Side-chain edits in a minibinder for a Pantoea invasion associated locus B family protein

The starting design is an 80-residue minibinder of helices and strands, and the model cannot say with confidence where it sits on its target, an invasion associated locus B family protein from Pantoea. All structures here, and the verdicts on binding drawn from them, are computed rather than measured.

The target sequence, which may be one domain of the protein: MAQSLTDSNEKTALKSSVQSDKKNQISNESFWVESCSGDNAKRRCNLTLELKMKDTGQQVLLAGLTPDSKGRITGDFTLPFGLDVSKGISVTIDSPSATVALPFKTCLPQGCIVPVRLDEMFVKKMQRSKAMKLKATLSDGHPVVIDIPLQGFSEKLRHLPELNKGA

The starting binder: MREKDKRLIKLARKFKRELEKKGFEVKLDFERDDGILWATIEVYKNGEDYGDYQLISEQSKERMKEVFEDFLNELEEMVQ

Folding the sequences together gives this model.
Amino acid sequence: MAQSLTDSNEKTALKSSVQSDKKNQISNESFWVESCSGDNAKRRCNLTLELKMKDTGQQVLLAGLTPDSKGRITGDFTLPFGLDVSKGISVTIDSPSATVALPFKTCLPQGCIVPVRLDEMFVKKMQRSKAMKLKATLSDGHPVVIDIPLQGFSEKLRHLPELNKGA
Amino acid sequence: MREKDKRLIKLARKFKRELEKKGFEVKLDFERDDGILWATIEVYKNGEDYGDYQLISEQSKERMKEVFEDFLNELEEMVQ
């Protein structure tokens, strides 16, 4: 998981070989990956993202997102325990502005599940942005923010129809 | 209709009116998915997209208002 973040923190925290090079060349810095499941004739592919704490390796977010034919996205965020689930989360893109408030559905052994539903407008803004912020509340009331990278998201999203044709 | 659905509808309509009073064009749409009511507030000015805010009936009124105020502040900064 030595994915480059392209800033000085990356230099001090990681020995990643992937630097965000200064060129316009697309690097392998996308955190979003195509993931396919399907052990039969109904193979399905979506986009996944896993974020982990650099020092502990603890997963802080697992996202699985599926586009539909109208340019919307559905899926799930899996978040760690210790959050005030009664307050849900919000996801915000700063420029251009877009915000969604999402409730938790349930907690399972792997984490607490937030169903994701994003309309076409939000998705288009994701495709033009480098990051979005997931805001949650710890059980003690303190806020927490997870920066979700969107580098490479648009390219991977557009590629999914090709992958699903193989199904 | 659940009380939290009525609360969502009333609150979303209030947010729409607040945005319209500030000169924005607003589209409000509702959808039910898996028993949960969702609202989407799309905001435009002079035909340009200024932002959108989605609400879900399971979210508390207080939190929806808090997130709305942050959203509104961001929109107003864009007009400046």
């Amino acid at each position: 998981m030595a994915q480059s973040l392209t800033d000085s923190n990356e230099k001090t925290a990681l020995k990643s070989s992937v630097q965000s090079d200064k060129k316009n060349q697309i690097s392998n810095e996308s955190f979003w990956v195509e993931s396919c499941s399907g052990d039969n004739a109904k193979r399905r592919c979506n986009l996944t993202l896993e974020l982990k704490m650099k020092d502990t390796g603890q997963q802080v977010l697992l996202a699985g997102l599926t586009p539909d034919s109208k340019g919307r996205i559905t899926g799930d965020f899996t978040l760690p325990f210790g959050l005030d689930v009664s307050k849900g989360i919000s996801v915000t893109i700063d420029s251009p502005s877009a915000t969604v408030a999402l409730p938790f559905k349930t907690c399972l052994p792997q984490g607490c599940i937030v169903p994701v539903r994003l309309d076409e407008m939000f998705v288009k803004k994701m495709q033009r942005s480098k990051a979005m912020k997931l805001k949650a509340t710890l059980s003690d009331g303190h806020p927490v923010v997870i920066d979700i990278p969107l580098q490479g998201f648009s390219e991977k999203l557009r590629h999914l129809p090709e992958l699903n044709k193989g199904a | 209709m659940r009380e939290k659905d009525k609360r969502l509808i009333k609150l979303a309509r209030k947010f729409k009116r607040e945005l319209e009073k500030k000169g924005f064009e607003v589209k409000l749409d509702f959808e039910r998915d898996d028993g949960i009511l969702w609202a989407t507030i799309e905001v435009y000015k002079n035909g340009e997209d200024y932002g959108d805010y989605q609400l879900i009936s399971e979210q508390s009124k207080e939190r929806m208002k808090e997130v709305f105020e942050d959203f509104l502040n961001e929109l107003e900064e864009m007009v400046q």

Each trial edits the binder that is the best design so far and is judged against it.

Trial 1. What happens when R63F replaces an arginine in the binder's second helix with phenylalanine? Prediction: The variant is far more likely to bind, by the model. It takes up a definite position, with F63 resting against the target's K87, G88, I89 and A101. This patch probably suits a nonpolar side chain better than a positive charge, which would lie near that of K87. R63F is carried forward.

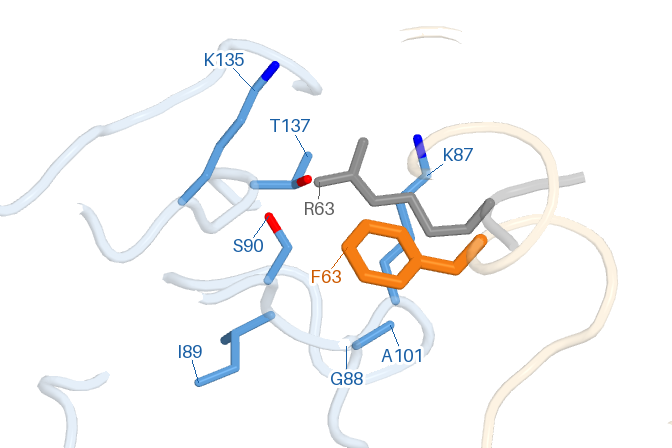
R63F, with the old side chain in gray, the new one in orange and target residues, including K87, G88, I89 and A101, in blue. Here and below, any dashes link polar atoms that lie close in one sampled model; the text follows the consensus of the predictions, so the two can differ.

Trial 2. What does G51N do by giving a side chain to a glycine in the binder's third strand? Prediction: It is expected to destabilize the complex severely. G51 only grazes the target's S97 and K125, and with asparagine there the binder has no reliable placement. There may be no room for a side chain, or the backbone may need glycine's freedom to bend. G51 stays.

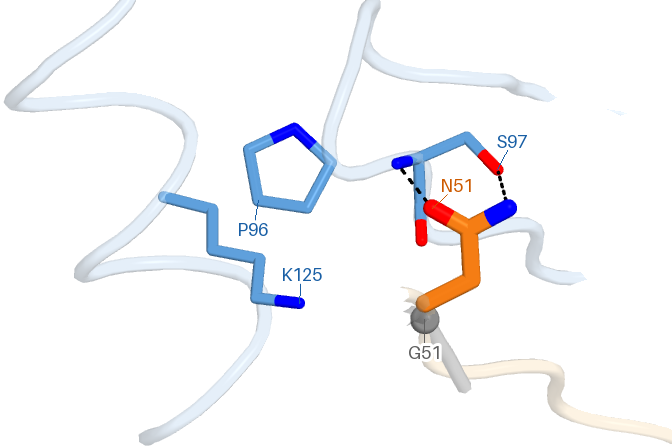
G51N beside the target's P96, S97 and K125.

Trial 3. How does the same strand respond to losing a side chain, as in Y53G? Prediction: Binding is predicted to weaken greatly. Y53 lies against the target's T99, whereas the glycine variant finds no settled position. Glycine removes that packing surface and tends to loosen a strand, and either effect could be responsible. The tyrosine is retained.

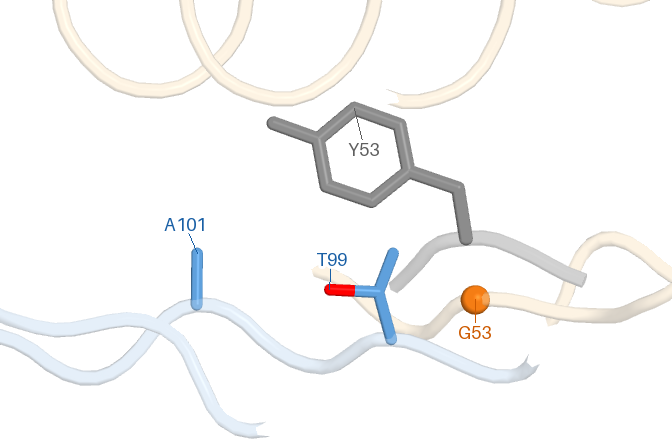
Y53G with the target's T99 and A101.

Trial 4. Suppose F63Q puts a polar but uncharged side chain on the second helix: what follows? Prediction: By the model, the design becomes much less likely to bind. The fit against the target's K87, G88, I89 and A101 gives way to an uncertain placement. Since glutamine fares poorly here, as arginine does, the trouble seems to extend beyond charge to polarity in general. F63 remains.

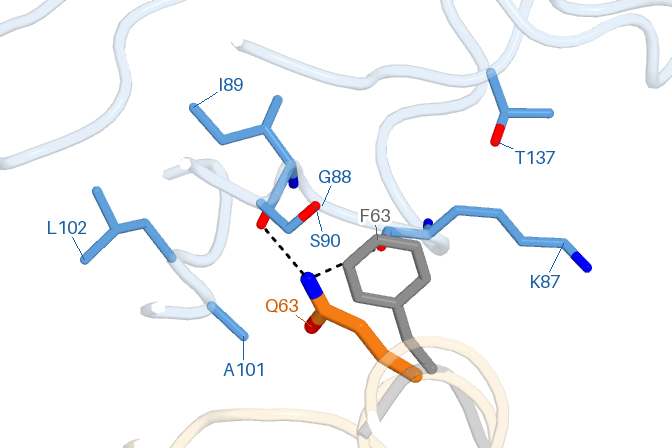
F63Q near the target's K87, G88, I89 and A101.

Trial 5. What about Q59Y, in the binder loop that follows the third strand? Prediction: The edit is predicted to destabilize the complex sharply. Q59 hydrogen-bonds to the backbone of the target's L102 and leans on its P103. With tyrosine, no dependable arrangement emerges, perhaps because the long, rigid ring cannot fit so close to the target's backbone. The edit is dropped.

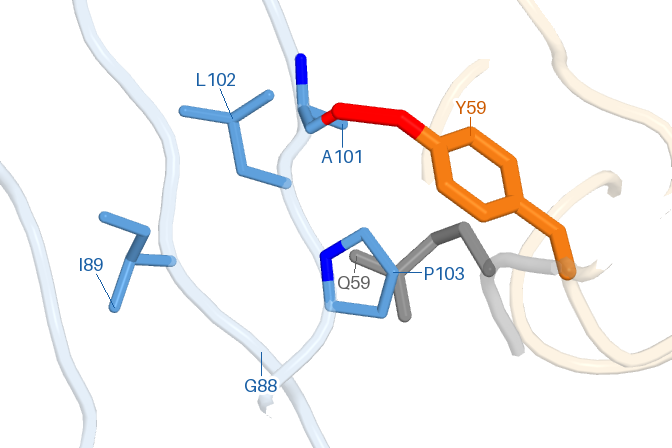
Q59Y alongside the target's A101, L102 and P103.

Trial 6. How does F71V, which trades a ring for a small branched side chain in the second helix, affect the design? Prediction: It is predicted to weaken binding. F71 just brushes the target's T99, while V71 makes no lasting contact. Elsewhere, the binder's Q59 gains contact with target A101, but its V67 loses contact with target S90. The helix may sit a little differently without the ring, and F71 is kept.

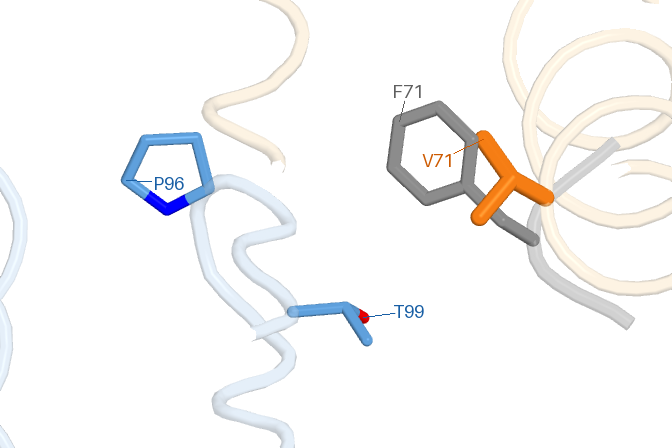
F71V with the target's P96 and T99.

Trial 7. What comes of E58Y, an aromatic ring in place of an acid in the binder's loop? Prediction: The model makes this variant far less likely to bind. E58 has only a glancing contact with the target's P103, yet the tyrosine variant cannot be placed with any certainty. So faint a contact does not explain so large a change. E58 stays.

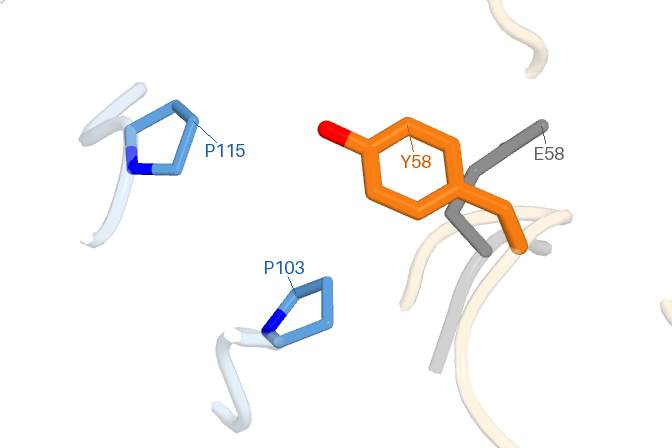
E58Y near the target's P103 and P115.

Trial 8. Leucine is nearer than valine to phenylalanine in size, so how does F71L fare in the second helix? Prediction: Binding is expected to weaken drastically. F71 only skims the target's T99, but with leucine the whole binder loses its defined position. Being nonpolar is evidently not enough here, and the flat ring may support the binder's own fold. The edit is set aside.

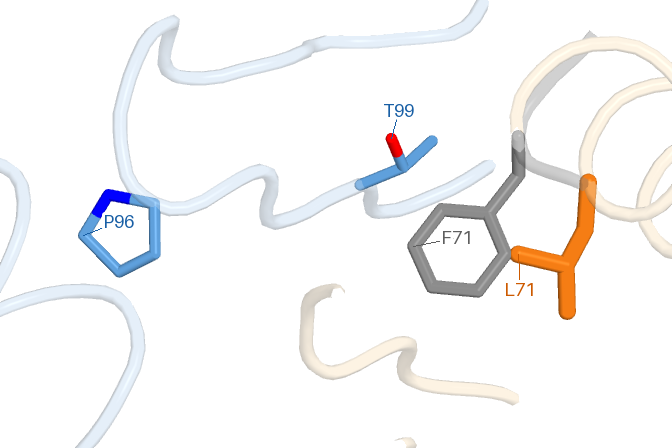
F71L beside the target's P96 and T99.

Trial 9. What if V67M lengthens a nonpolar side chain one turn earlier on that helix? Prediction: The complex is predicted to be strongly destabilized. V67 sits against the target's S90, and the methionine variant has no convincing place on the target. A compact side chain may be all that fits where the helix meets this target strand. V67 is retained.

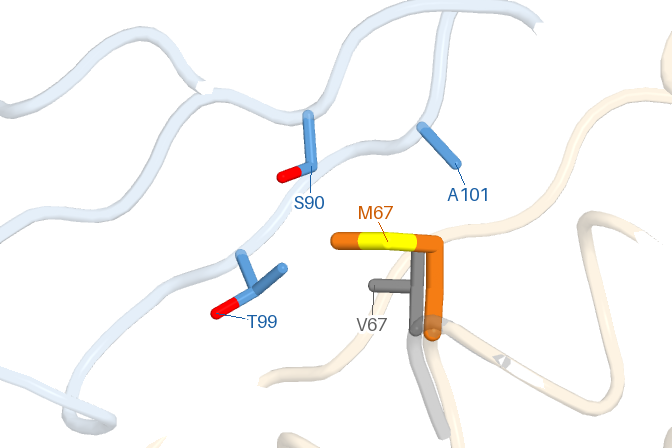
V67M with the target's S90, T99 and A101, shown with the designs superimposed.

Trial 10. Does it matter if F71Y keeps the ring on the second helix and adds only a hydroxyl? Prediction: The design is much less likely to bind, by the model. Its placement becomes uncertain, which F71's faint contact with target T99 cannot account for. Taken with valine and leucine, tyrosine suggests that this position needs both the shape of a ring and a nonpolar tip. F71 stays.

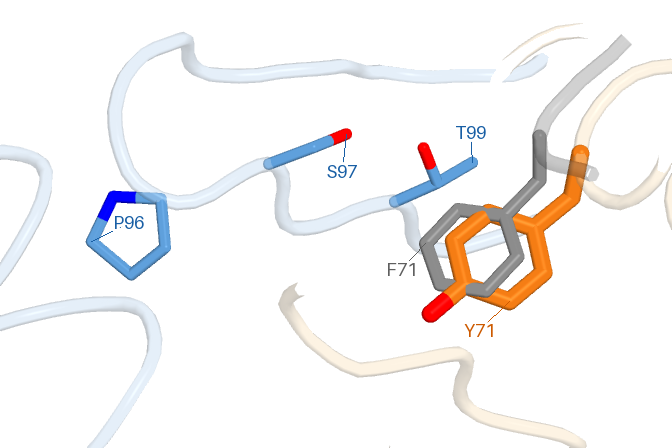
F71Y near the target's P96, S97 and T99.

Trial 11. How does the loop take to tryptophan, with E58W? Prediction: The edit is predicted to weaken binding greatly. As with tyrosine, the binder is left without a clear position, and the light touch of E58 on target P103 offers little explanation. The loop may prefer a charged, well-solvated side chain to a bulky aromatic one. The glutamate is kept.

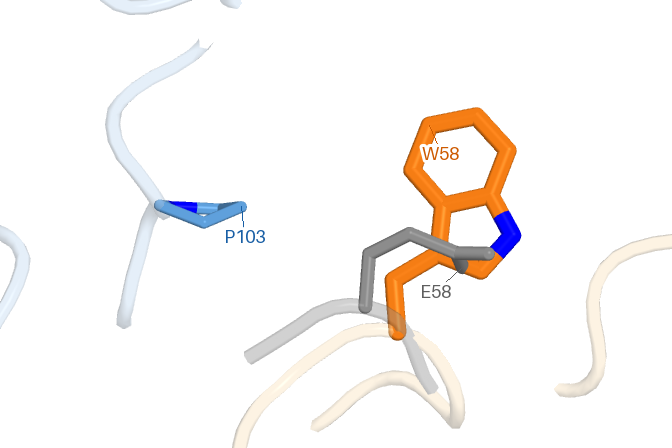
E58W beside the target's P103.

Trial 12. What is the effect of I56Q, which swaps a branched nonpolar side chain in the third strand for a polar one? Prediction: It is predicted to stabilize the complex substantially. Both residues lie against the target's P103, and the only contact change is that binder F63 parts from target A101, so the contacts leave the gain unexplained. Possibly glutamine suits a partly exposed site, touching the proline while offering its amide to water. I56Q joins R63F in the best design so far.

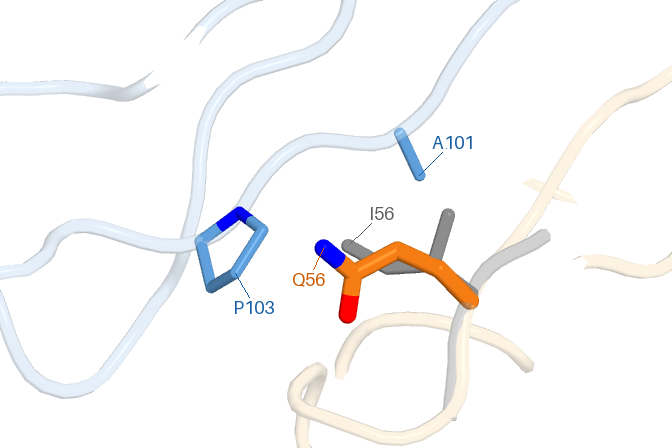
I56Q with the target's A101 and P103.

Trial 13. And what of Q59L, which exchanges an amide in the loop for a hydrocarbon of similar size? Prediction: Binding is predicted to strengthen. The hydrogen bond to the backbone of target L102 goes, and L59 instead nestles against the target's A101, L102 and P103. Broader nonpolar contact appears to outweigh the lost bond, without the bulk that tyrosine brings to this position. Q59L is carried forward.

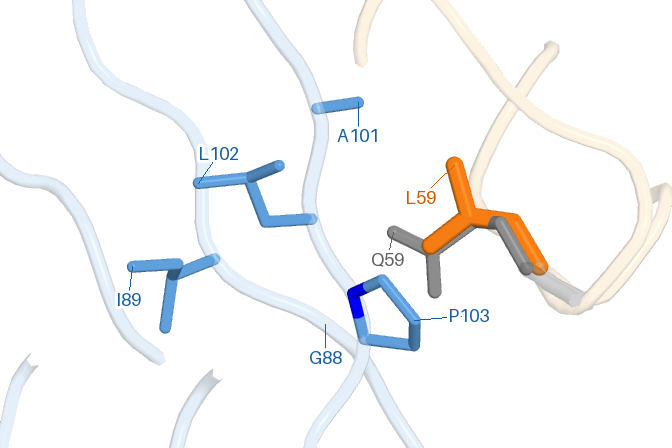
Q59L alongside the target's A101, L102 and P103.

Trial 14. What changes when Y50V shrinks a side chain early in the third strand? Prediction: The variant is about as likely to bind as before, by the model. Tyrosine and valine each make only marginal contact with the target's P96 and S97, so the ring seems to add little to the interface. The best design so far keeps Y50.

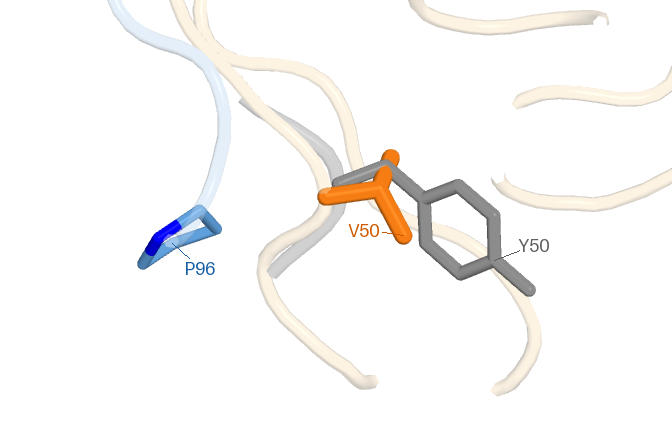
Y50V near the target's P96.

Trial 15. What happens when F63A cuts a ring on the second helix back to a methyl group? Prediction: The computed stability of the complex is essentially unchanged. A63 still meets target K87 but no longer reaches G88 or I89. Meanwhile, binder Y53 gains packing with target A101, binder E66 does so with target K87, and binder S60 hydrogen-bonds to the backbone of target S86. Binder E42 loses contact with target M121, and binder D49 loses its salt bridge to target K125. These shifts may offset the missing ring, and in this background a nonpolar character seems to matter more than size. F63 is retained.

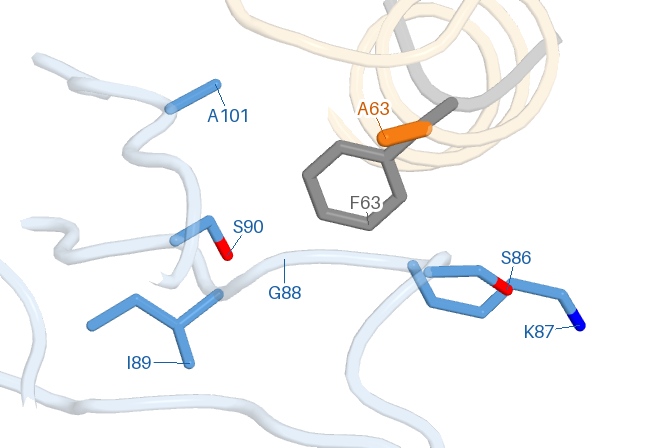
F63A with the target's S86, K87, G88 and I89.

Trial 16. Does taking a negative charge off the second helix, with E66A, make a difference? Prediction: Binding is expected to stay about the same. E66 forms a salt bridge with the target's K87, whereas alanine has no persistent partner. Exposed salt bridges often contribute little because water competes for both charges, which may be the case here. E66 remains.

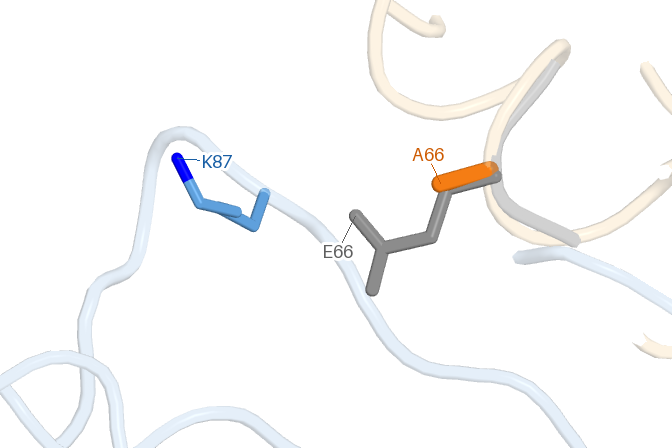
E66A beside the target's K87.

Trial 17. How does the same substitution play out in the binder's second strand, as E42A? Prediction: By the model, the design is scarcely more or less likely to bind. E42 rests on the target's M121, while alanine keeps no regular contact, and the binder's D52 also parts from M121. Packing these acidic side chains against methionine appears to be worth little. The edit is not adopted.

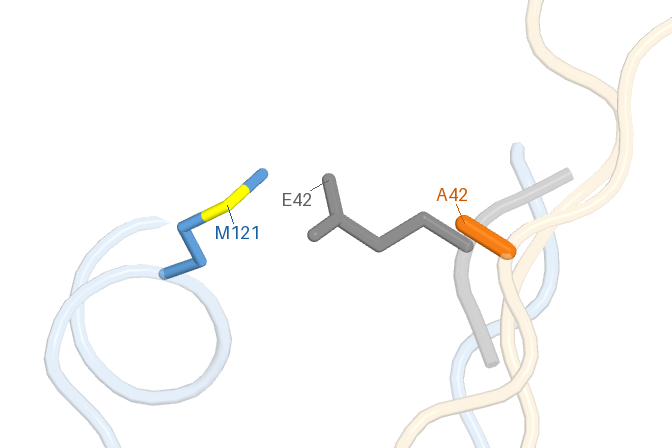
E42A near the target's M121.

Trial 18. What does an added hydroxyl do on the second helix in F63Y? Prediction: It is predicted to destabilize the complex severely. The binder sits differently: Y63 leaves the target's K87, G88 and I89 for its S97, A98, D119, M121 and F122, hydrogen-bonding to D119 and to the backbone of F122. These new contacts belong to a less favorable arrangement overall. As with arginine and glutamine, the original patch seems to disfavor a polar group, and F63 stays.

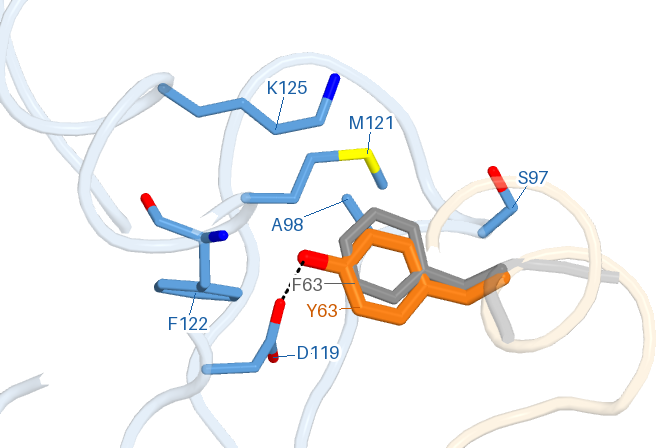
F63Y with the target's S97, A98, D119, M121 and F122, shown with the designs superimposed.

The best design overall carries I56Q/Q59L/R63F. By the model, it is far more likely to bind than the starting design, and its interface is predicted with confidence.

Its sequence: MREKDKRLIKLARKFKRELEKKGFEVKLDFERDDGILWATIEVYKNGEDYGDYQLQSELSKEFMKEVFEDFLNELEEMVQ

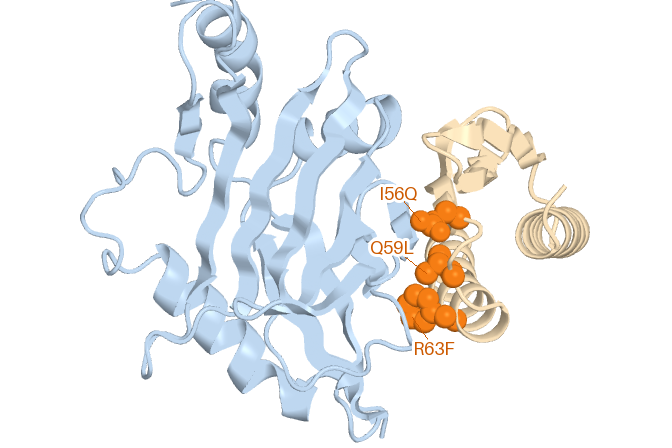
The whole final complex, with the target in pale blue, the binder in pale orange and the side chains that differ from the start as orange spheres.

So what does this target want from a binder? The predictions favor a strand that pairs with the target's own, here through backbone hydrogen bonds from binder D52 and Q54 to target S97, T99 and A101. Along that binder strand, they favor glycine at 51, tyrosine at 53 and glutamine over isoleucine at 56. Nonpolar side chains flank the pairing: leucine at 59 against target A101 to P103, phenylalanine at 63 against target K87 to I89, and compact valine at 67 against target S90 and A101. Alanine does about as well at 63 in the final background. The binder's W38, which is never edited, lies against target L102 and R117.

Acidic binder residues meet the target's positive charges, with E31 pairing with R72 and R117, D33 with R117, D49 and D52 with K125, E66 with K87, and D70 with K135. Only E66 is tested among these, and it appears dispensable, as do the side chain of E42 and the ring of Y50 on the binder. The predictions argue against polar or charged side chains at binder position 63, large aromatics at 58 or 59, methionine at 67, asparagine at 51 and glycine at 53. They also favor keeping phenylalanine at 71, however little it touches the target.